# Mutating a minibinder against a TlpA family reductase

The target was a TlpA family protein disulfide reductase from Thalassotalea, possibly a single domain of it.

Target sequence: MTKFFQRFGSMIFALAVSWCANAGSEPSEQLKSRLSALEGQVVYVDFWASWCGPCRQSFPWLNVMQAQYKSRGFTVLSVNVDAKKSFALAFLEEFPASFEVIYDPKGKIARQYDLRGMPSSFIVDRTGEVVATHVGFNEQKQQQYEQEIIALLK

Starting binder: DWYIIERVRLKNKKVYEIQLPEELKGFKEVGISVEPINDNEIEVVFAVKPNVDLEEVKKIIRKYIEKLKKQ

Folding the sequences together gives this model.
């Protein structure tokens, strides 16, 4: 009569594991989950595409920024908007990313953020608030964005 | 290193509707950027590296722009 208490505990554990398996399938939920996990850090969220000319200039800079400021609580997180992942992968072969890439081939994240330019980015502060939004990338904007990041890192 | 060859303003188009034309797939010498102009218009800028076959690329891009406008 004492054998069945262990079966009940196992069932609760199995339900928790099943829930985690579903979290990674939707790009918008993936982005939300990653931003939540990065709370306490300054996050630079970069929207890019394989056809994006200025992204070829921003990617090396983003790799340097993450390497330089990671120990101070800085993370680059990117969202690819190519309709086919194979285009993004071809770009990454030439312009490697040291940072995470979330793939948004159906444009759900792009629609959620009403993406109006390419490249585009935003900065999330340590409290999880969006504190800057950007369209475009060039040498002057690179300097501006870097100064904004440094100011947030204190 | 890059120079602009075409600018086009598009009404009622979204950034995620922009793609590299099929004829330029794998063409690393062509790049696109998009800037918002106002609430319902975007500007699409096409740029190239100096060594590209400019006449062929321009023909392909102009056909693509015409497709985008016909929607």
């Amino acid at each position: 009569m004492t054998k069945f208490f262990q079966r009940f505990g196992s069932m609760i554990f199995a339900l928790a594991v099943s829930w985690c398996a579903n979290a990674g399938s939707e790009p918008s939920e993936q982005l939300k989950s990653r931003l939540s996990a990065l709370e306490g850090q300054v996050v630079y969220v970069d929207f890019w595409a394989s056809w994006c000319g200025p992204c070829r200039q921003s990617f090396p800079w983003l790799n340097v920024m993450q390497a330089q400021y990671k120990s101070r609580g800085f993370t680059v997180l990117s969202v690819n908007v190519d309709a086919k992942k194979s285009f993004a992968l071809a770009f990454l072969e030439e312009f490697p990313a040291s940072f995470e890439v979330i793939y948004d081939p159906k444009g759900k994240i792009a629609r959620q953020y009403d993406l109006r330019g390419m490249p585009s980015s935003f900065i999330v502060d340590r409290t999880g608030e969006v504190v800057a939004t950007h369209v475009g990338f060039n040498e002057q904007k690179q300097q501006q964005y870097e100064q904004e990041i440094i100011a947030l890192l204190k | 290193d890059w120079y602009i060859i075409e600018r086009v303003r598009l009404k009622n188009k979204k950034v995620y509707e922009i793609q590299l034309p099929e004829e330029l797939k794998g063409f690393k010498e062509v790049g696109i950027s998009v800037e918002p102009i106002n609430d319902n218009e975007i500007e699409v800028v096409f740029a190239v590296k100096p060594n590209v076959d400019l006449e062929e690329v321009k023909k392909i891009i102009r056909k693509y722009i015409e497709k985008l406008k016909k929607q």

All structures and binding effects here were computed, not measured.

## Step 1: V15L and G31D

Binder loop residue V15 rested against target L115 through M118, while G31, in the second strand, grazed target W51, G53 and R56. The variant was predicted to suffer a large loss in affinity and was dropped. It could not be placed reliably on the target, so neither mutation could be singled out.

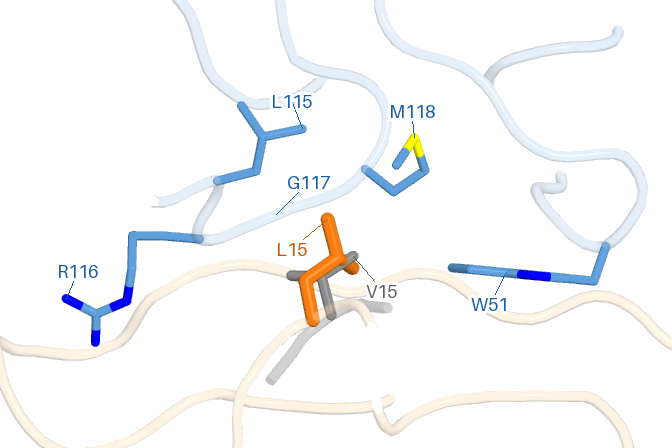
V15L beside target W51 and L115 through M118, with the old side chain gray, the new orange and the target blue. Here and below, any dashes link polar atoms that lie close in one sampled model; some don't hold up in repeat predictions, and the text doesn't count them.

## Step 2: I32M and F46Y

Binder I32 paired its backbone with target W51 and G53 and leaned on W51; third-strand F46 had no lasting target contact. The predicted verdict was reduced binding, and the starting design stayed. M32 kept the same contacts and Y46 added none. Binder L20 reached target W51, but I18 and V30 lost hydrogen bonds to the target, suggesting a shifted fit.

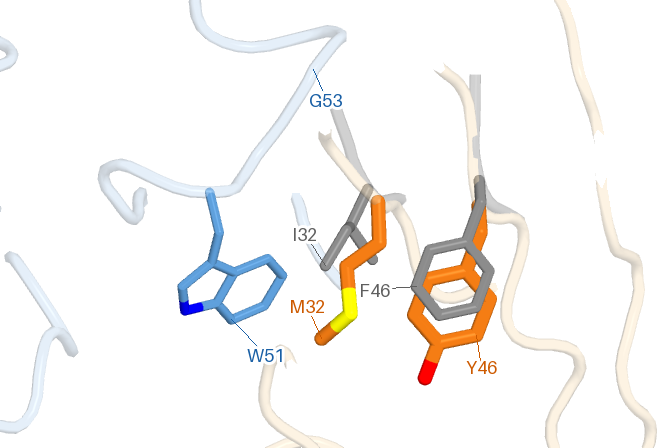
I32M and F46Y, with target W51 and G53.

## Step 3: K25Q and G31V

Binder loop residue K25 had no persistent target contact, and G31 only skimmed the surface. For predicted binding, the pair was beneficial and became the working design. Q25 met target F87, V31 settled against target G53 and R56, and binder L20 reached W51. Valine suits strands and plausibly filled space that glycine left empty, though Q25 may have contributed.

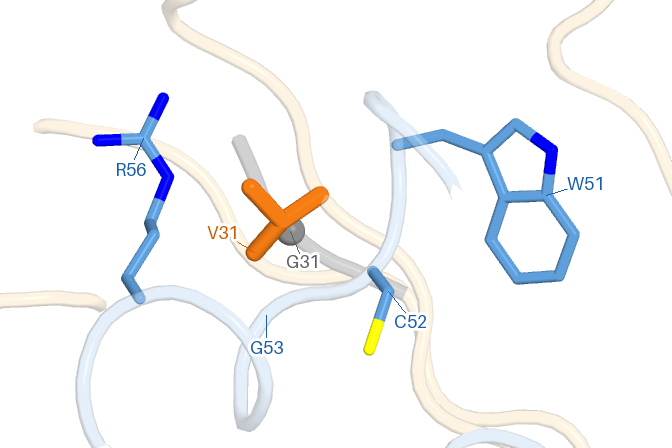
G31V beside target W51, C52, G53 and R56.

## Step 4: Y16W and L20M

In the binder's loop, Y16 touched target A110 and R111, and L20 touched target W51. The variant showed a computed gain in affinity, and both mutations were carried forward. W16 extended its reach to target D114 and L115, while M20 stayed on W51. The larger ring probably buried more surface, although its effect was not isolated.

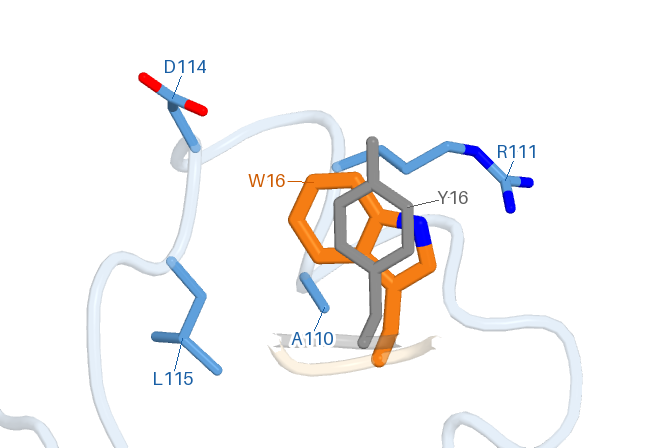
Y16W beside target A110, R111, D114 and L115.

## Step 5: V34S and K58E

Binder V34, in the second strand, nestled against target W51, G117 and M118 and paired backbones with M118; helical K58 lay off the interface. The modelled verdict was reduced binding, so the working design stood. S34 retained only the backbone bond, and E58 made no steady contact. Lost nonpolar packing likely outweighed a new salt bridge from binder E35 to target K141.

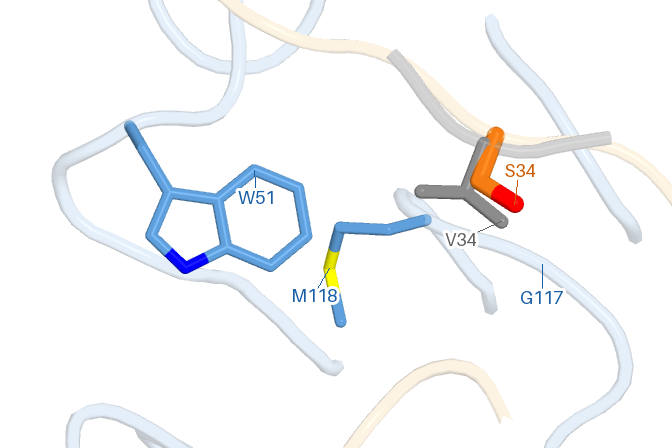
V34S beside target W51, G117 and M118.

## Step 6: I32M and S33E

Binder I32 lay along target W51 and G53, and its strand neighbor S33 touched target P54. As far as predicted binding went, the pair was beneficial and joined the working design. Both positions kept their partners. Binder K28 formed a salt bridge with target E94, while K14 lost one with target D114, leaving no clear explanation. Since I32M had also appeared in step 2, its value remained uncertain.

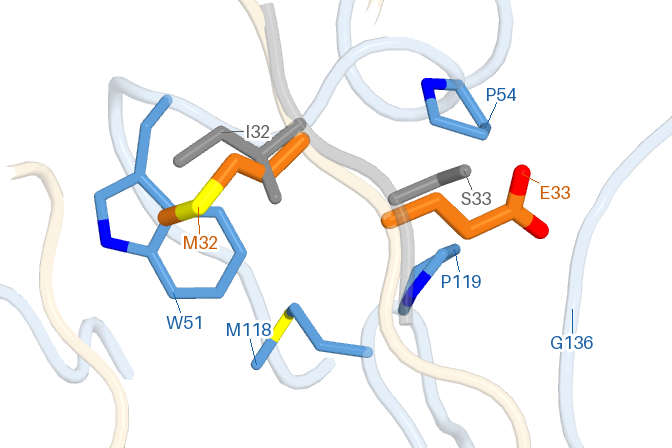
I32M and S33E, with target W51, P54, M118, P119 and G136.

## Step 7: V31A and P36F

Binder V31 sat against target G53 and R56, and P36, further along the strand, against target R116 and V135. The variant showed a predicted loss in affinity and was set aside. A31 hardly reached the target. F36 gained a backbone bond to R116 but left V135, and binder V34 lost target G117 and M118. Packing apparently loosened at both ends of the strand.

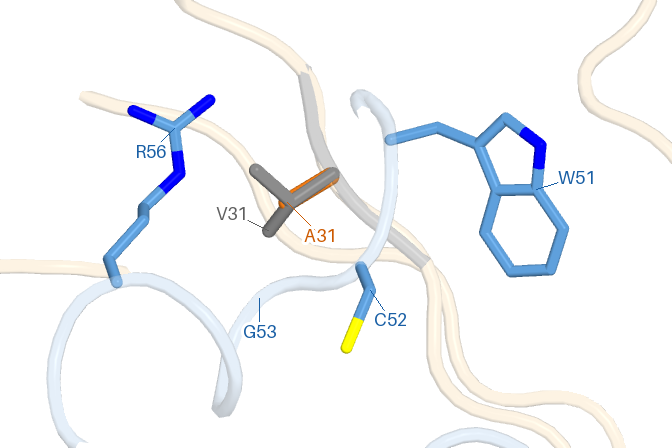
V31A beside target W51, C52, G53 and R56.

## Step 8: Q25M and E35Q

Binder Q25 contacted target F87, and strand residue E35 only brushed target R116. The computed verdict was essentially unchanged binding, and the working design was retained. M25 and Q35 made the same contacts, suggesting that neither the amide at 25 nor the charge at 35 was essential.

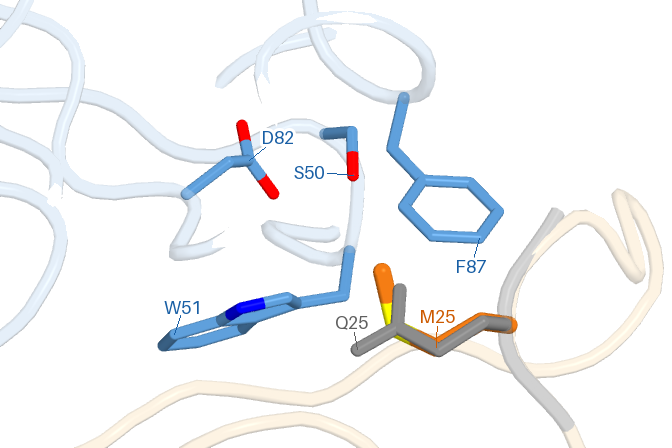
Q25M beside target S50, W51, D82 and F87.

## Step 9: M20W and V34N

Binder M20 and V34 both touched target W51, with V34 also against G117 and M118. For predicted binding, the pair was strongly detrimental and was discarded. W20 still met W51. N34 added a hydrogen bond to the M118 backbone but lost W51. As with serine, a polar side chain seemed ill suited to this nonpolar site, though the bulk of W20 may also have hurt.

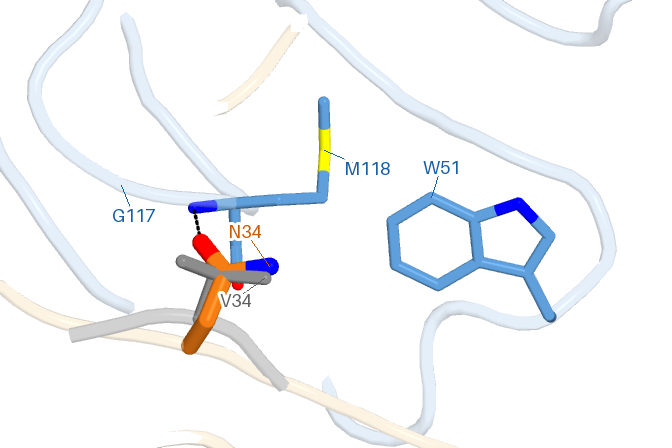
V34N beside target W51, G117 and M118.

## Step 10: V31Y and I42Y

Binder V31 lay against target G53 and R56, while third-strand I42 just grazed target R116. The variant showed a large computed loss in affinity and was not kept. Y31 hydrogen-bonded to R56 and Y42 to R116, but binder W2 lost R56 and K28 lost its bridge to target E94. The added bulk may have displaced existing contacts.

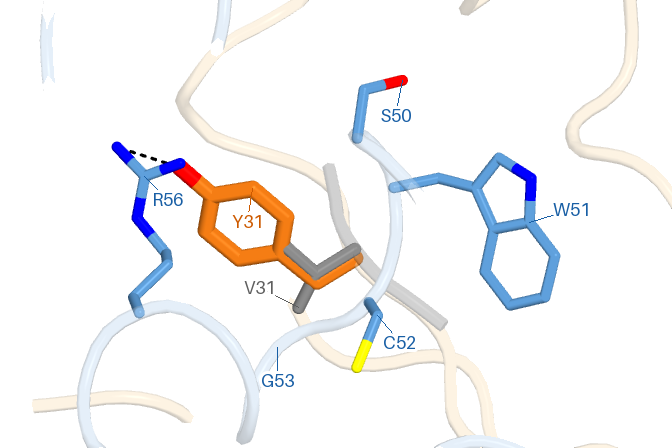
V31Y beside target S50 through G53 and R56.

## Step 11: M32R and E33Q

Binder M32 lay on target W51, bonded through its backbone to W51 and G53, and E33 touched target P54. The predicted verdict was sharply reduced binding, and the working design stood. Local contacts persisted, while binder K14 regained its bridge to target D114 and K28 lost its own to E94. The contacts explained little, but partly burying arginine's charge could have been costly.

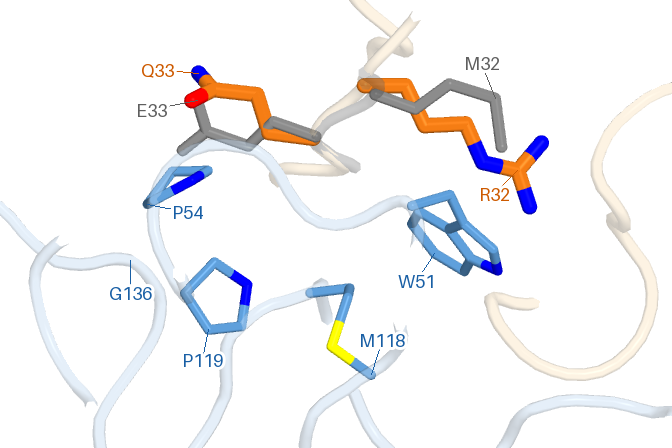
M32R and E33Q, with target W51, P54, M118, P119 and G136.

## Step 12: M20L and V31G

These mutations restored starting residues where binder M20 touched target W51 and V31 touched target G53 and R56. As far as modelled binding went, they were detrimental and were dropped. L20 kept W51, but G31 lost both partners and binder V34 slipped off W51. As with alanine, position 31 was probably left underfilled.

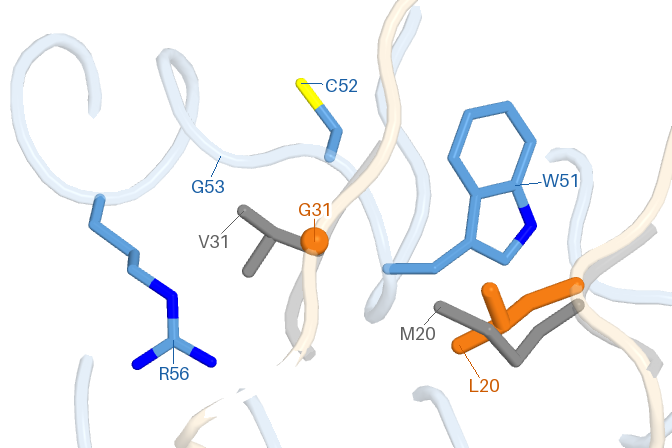
V31G and M20L, with target W51, C52, G53 and R56.

## Step 13: Q19H and M32Y

Binder loop residue Q19 touched target A83 and hydrogen-bonded to the backbones of target V81 and A83; M32 lay along target W51. The variant showed a predicted loss in affinity and was set aside. H19 still touched A83 but made neither bond, while Y32 preserved the old contacts. The missing bonds offered the simplest explanation, without excluding a cost from tyrosine.

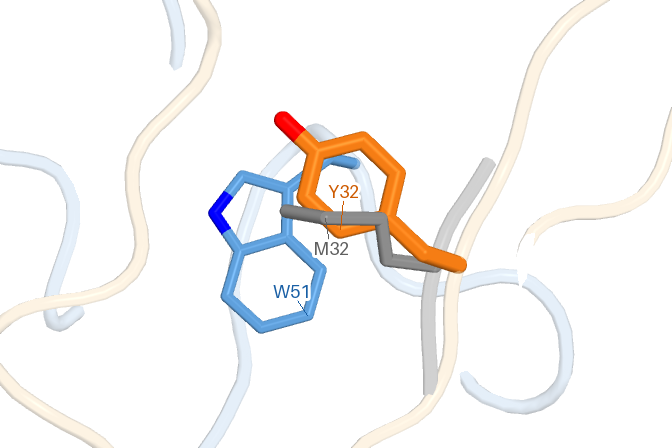
M32Y beside target W51.

## Step 14: K14E and M32D

Binder loop residue K14 by now only brushed target D114, and M32 rested on target W51. The computed verdict was greatly reduced binding, and neither mutation was kept. E14 left the interface and binder W16 lost D114, perhaps through repulsion between the two acids. D32 kept its contacts but, like arginine earlier, put a potentially costly charge against the W51 ring.

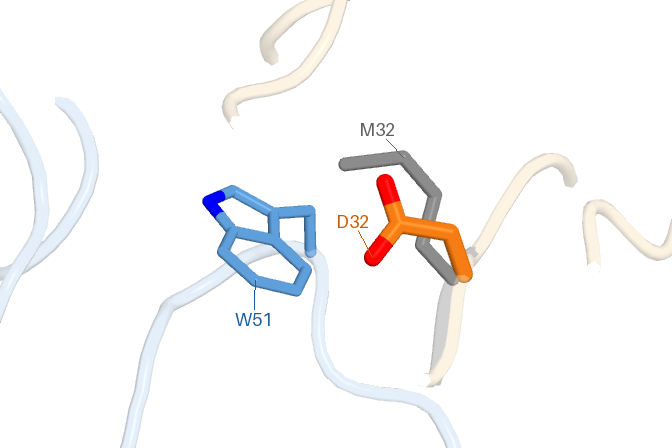
M32D beside target W51.

## Step 15: M20V and Q25L

Binder M20 touched target W51, and Q25 touched target F87. For predicted binding, the pair was roughly neutral, leaving the working design unchanged. V20 still met W51, and L25 reached both rings. Binder E22 gained a salt bridge to target K84 as K28 lost its bridge to E94. These loop positions appeared to tolerate several aliphatic side chains.

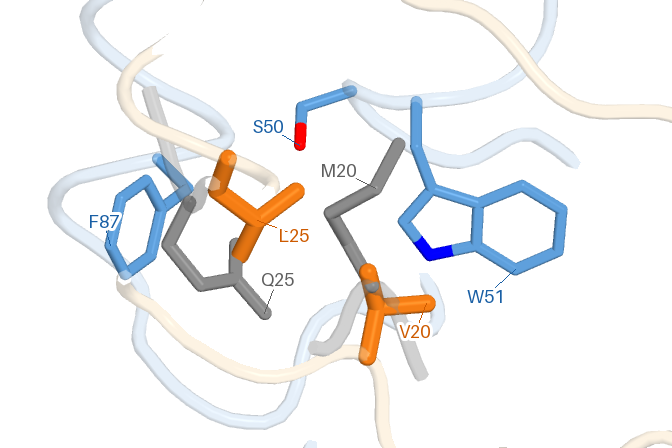
Q25L and M20V, with target S50, W51 and F87.

## Step 16: W16R and K28Y

Binder W16 covered target A110, R111 and D114. Loop residue K28 made a backbone hydrogen bond to target R56 and a salt bridge to target E94. The variant showed a large predicted loss in affinity and was discarded. No dependable bound arrangement emerged. Losing the ring, placing arginine near R111 or removing the lysine's charge could each have contributed.

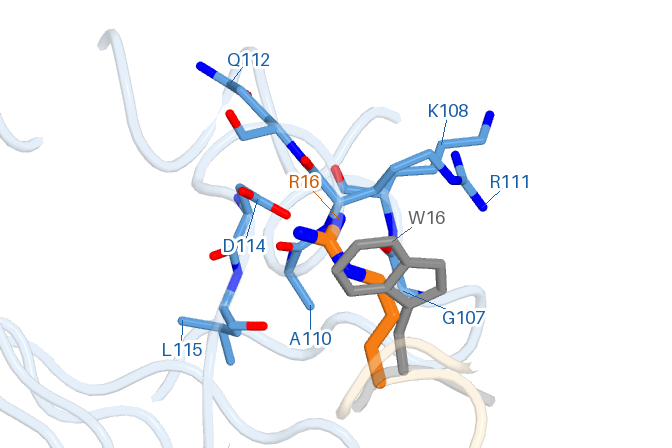
W16R overlaid on the earlier design's pose, beside target G107, K108, A110, R111, Q112, D114 and L115.

## Step 17: M20L and P36E

Binder M20 leaned on target W51, and P36 on target R116 and V135. The modelled verdict was reduced binding, and the working design stayed. L20 kept W51, and E36 gained a salt bridge and backbone bond to R116. Yet E36 left V135 and binder V34 lost target G117 and M118, as in step 7. Proline may have held the strand in a shape that seated V34.

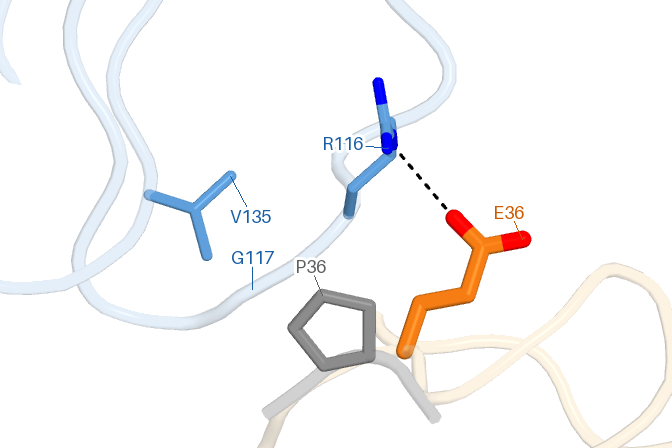
P36E beside target R116, G117 and V135.

## The final design

The best design was that of step 6, carrying Y16W, L20M, K25Q, G31V, I32M and S33E. Its predicted binding was far better than the starting design's, and its interface was modelled with confidence.

Final binder: DWYIIERVRLKNKKVWEIQMPEELQGFKEVVMEVEPINDNEIEVVFAVKPNVDLEEVKKIIRKYIEKLKKQ

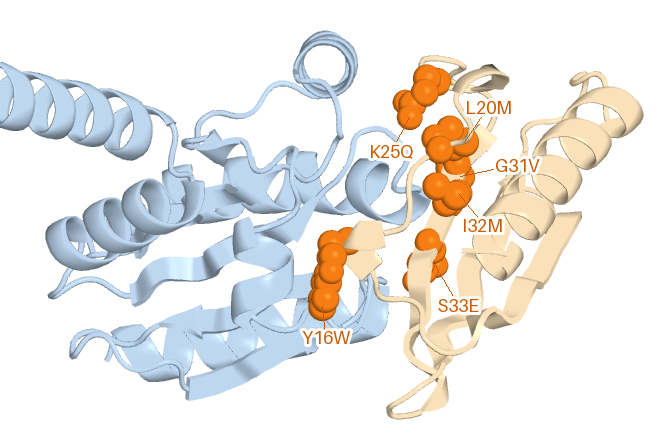
The final complex, with the target pale blue, the binder pale orange and side chains that differ from the start as orange spheres.

## What the target wants

The predictions favored a binder strand whose backbone paired with target W51 and G53 at position 32 and with target M118 at position 34. Along it they favored valine at 31 against G53 and R56, methionine at 32 on W51, glutamate at 33 by P54, valine at 34 against W51, G117 and M118, and proline at 36 against R116 and V135.

In the binder's loops, they favored tryptophan at 16 by target A110 and R111, glutamine at 19 bonding to the target backbone, and lysine at 28 near target E94. Positions 20 and 25 were more forgiving, accepting medium-sized uncharged side chains beside target W51 and F87.

Variants fared worse in the predictions with tiny, acidic or aromatic residues at 31, charged or aromatic residues at 32, polar residues at 34, or replacements for P36. New hydrogen bonds and salt bridges did not appear to repay lost packing. Because mutations came in pairs, each single-position preference remained an inference.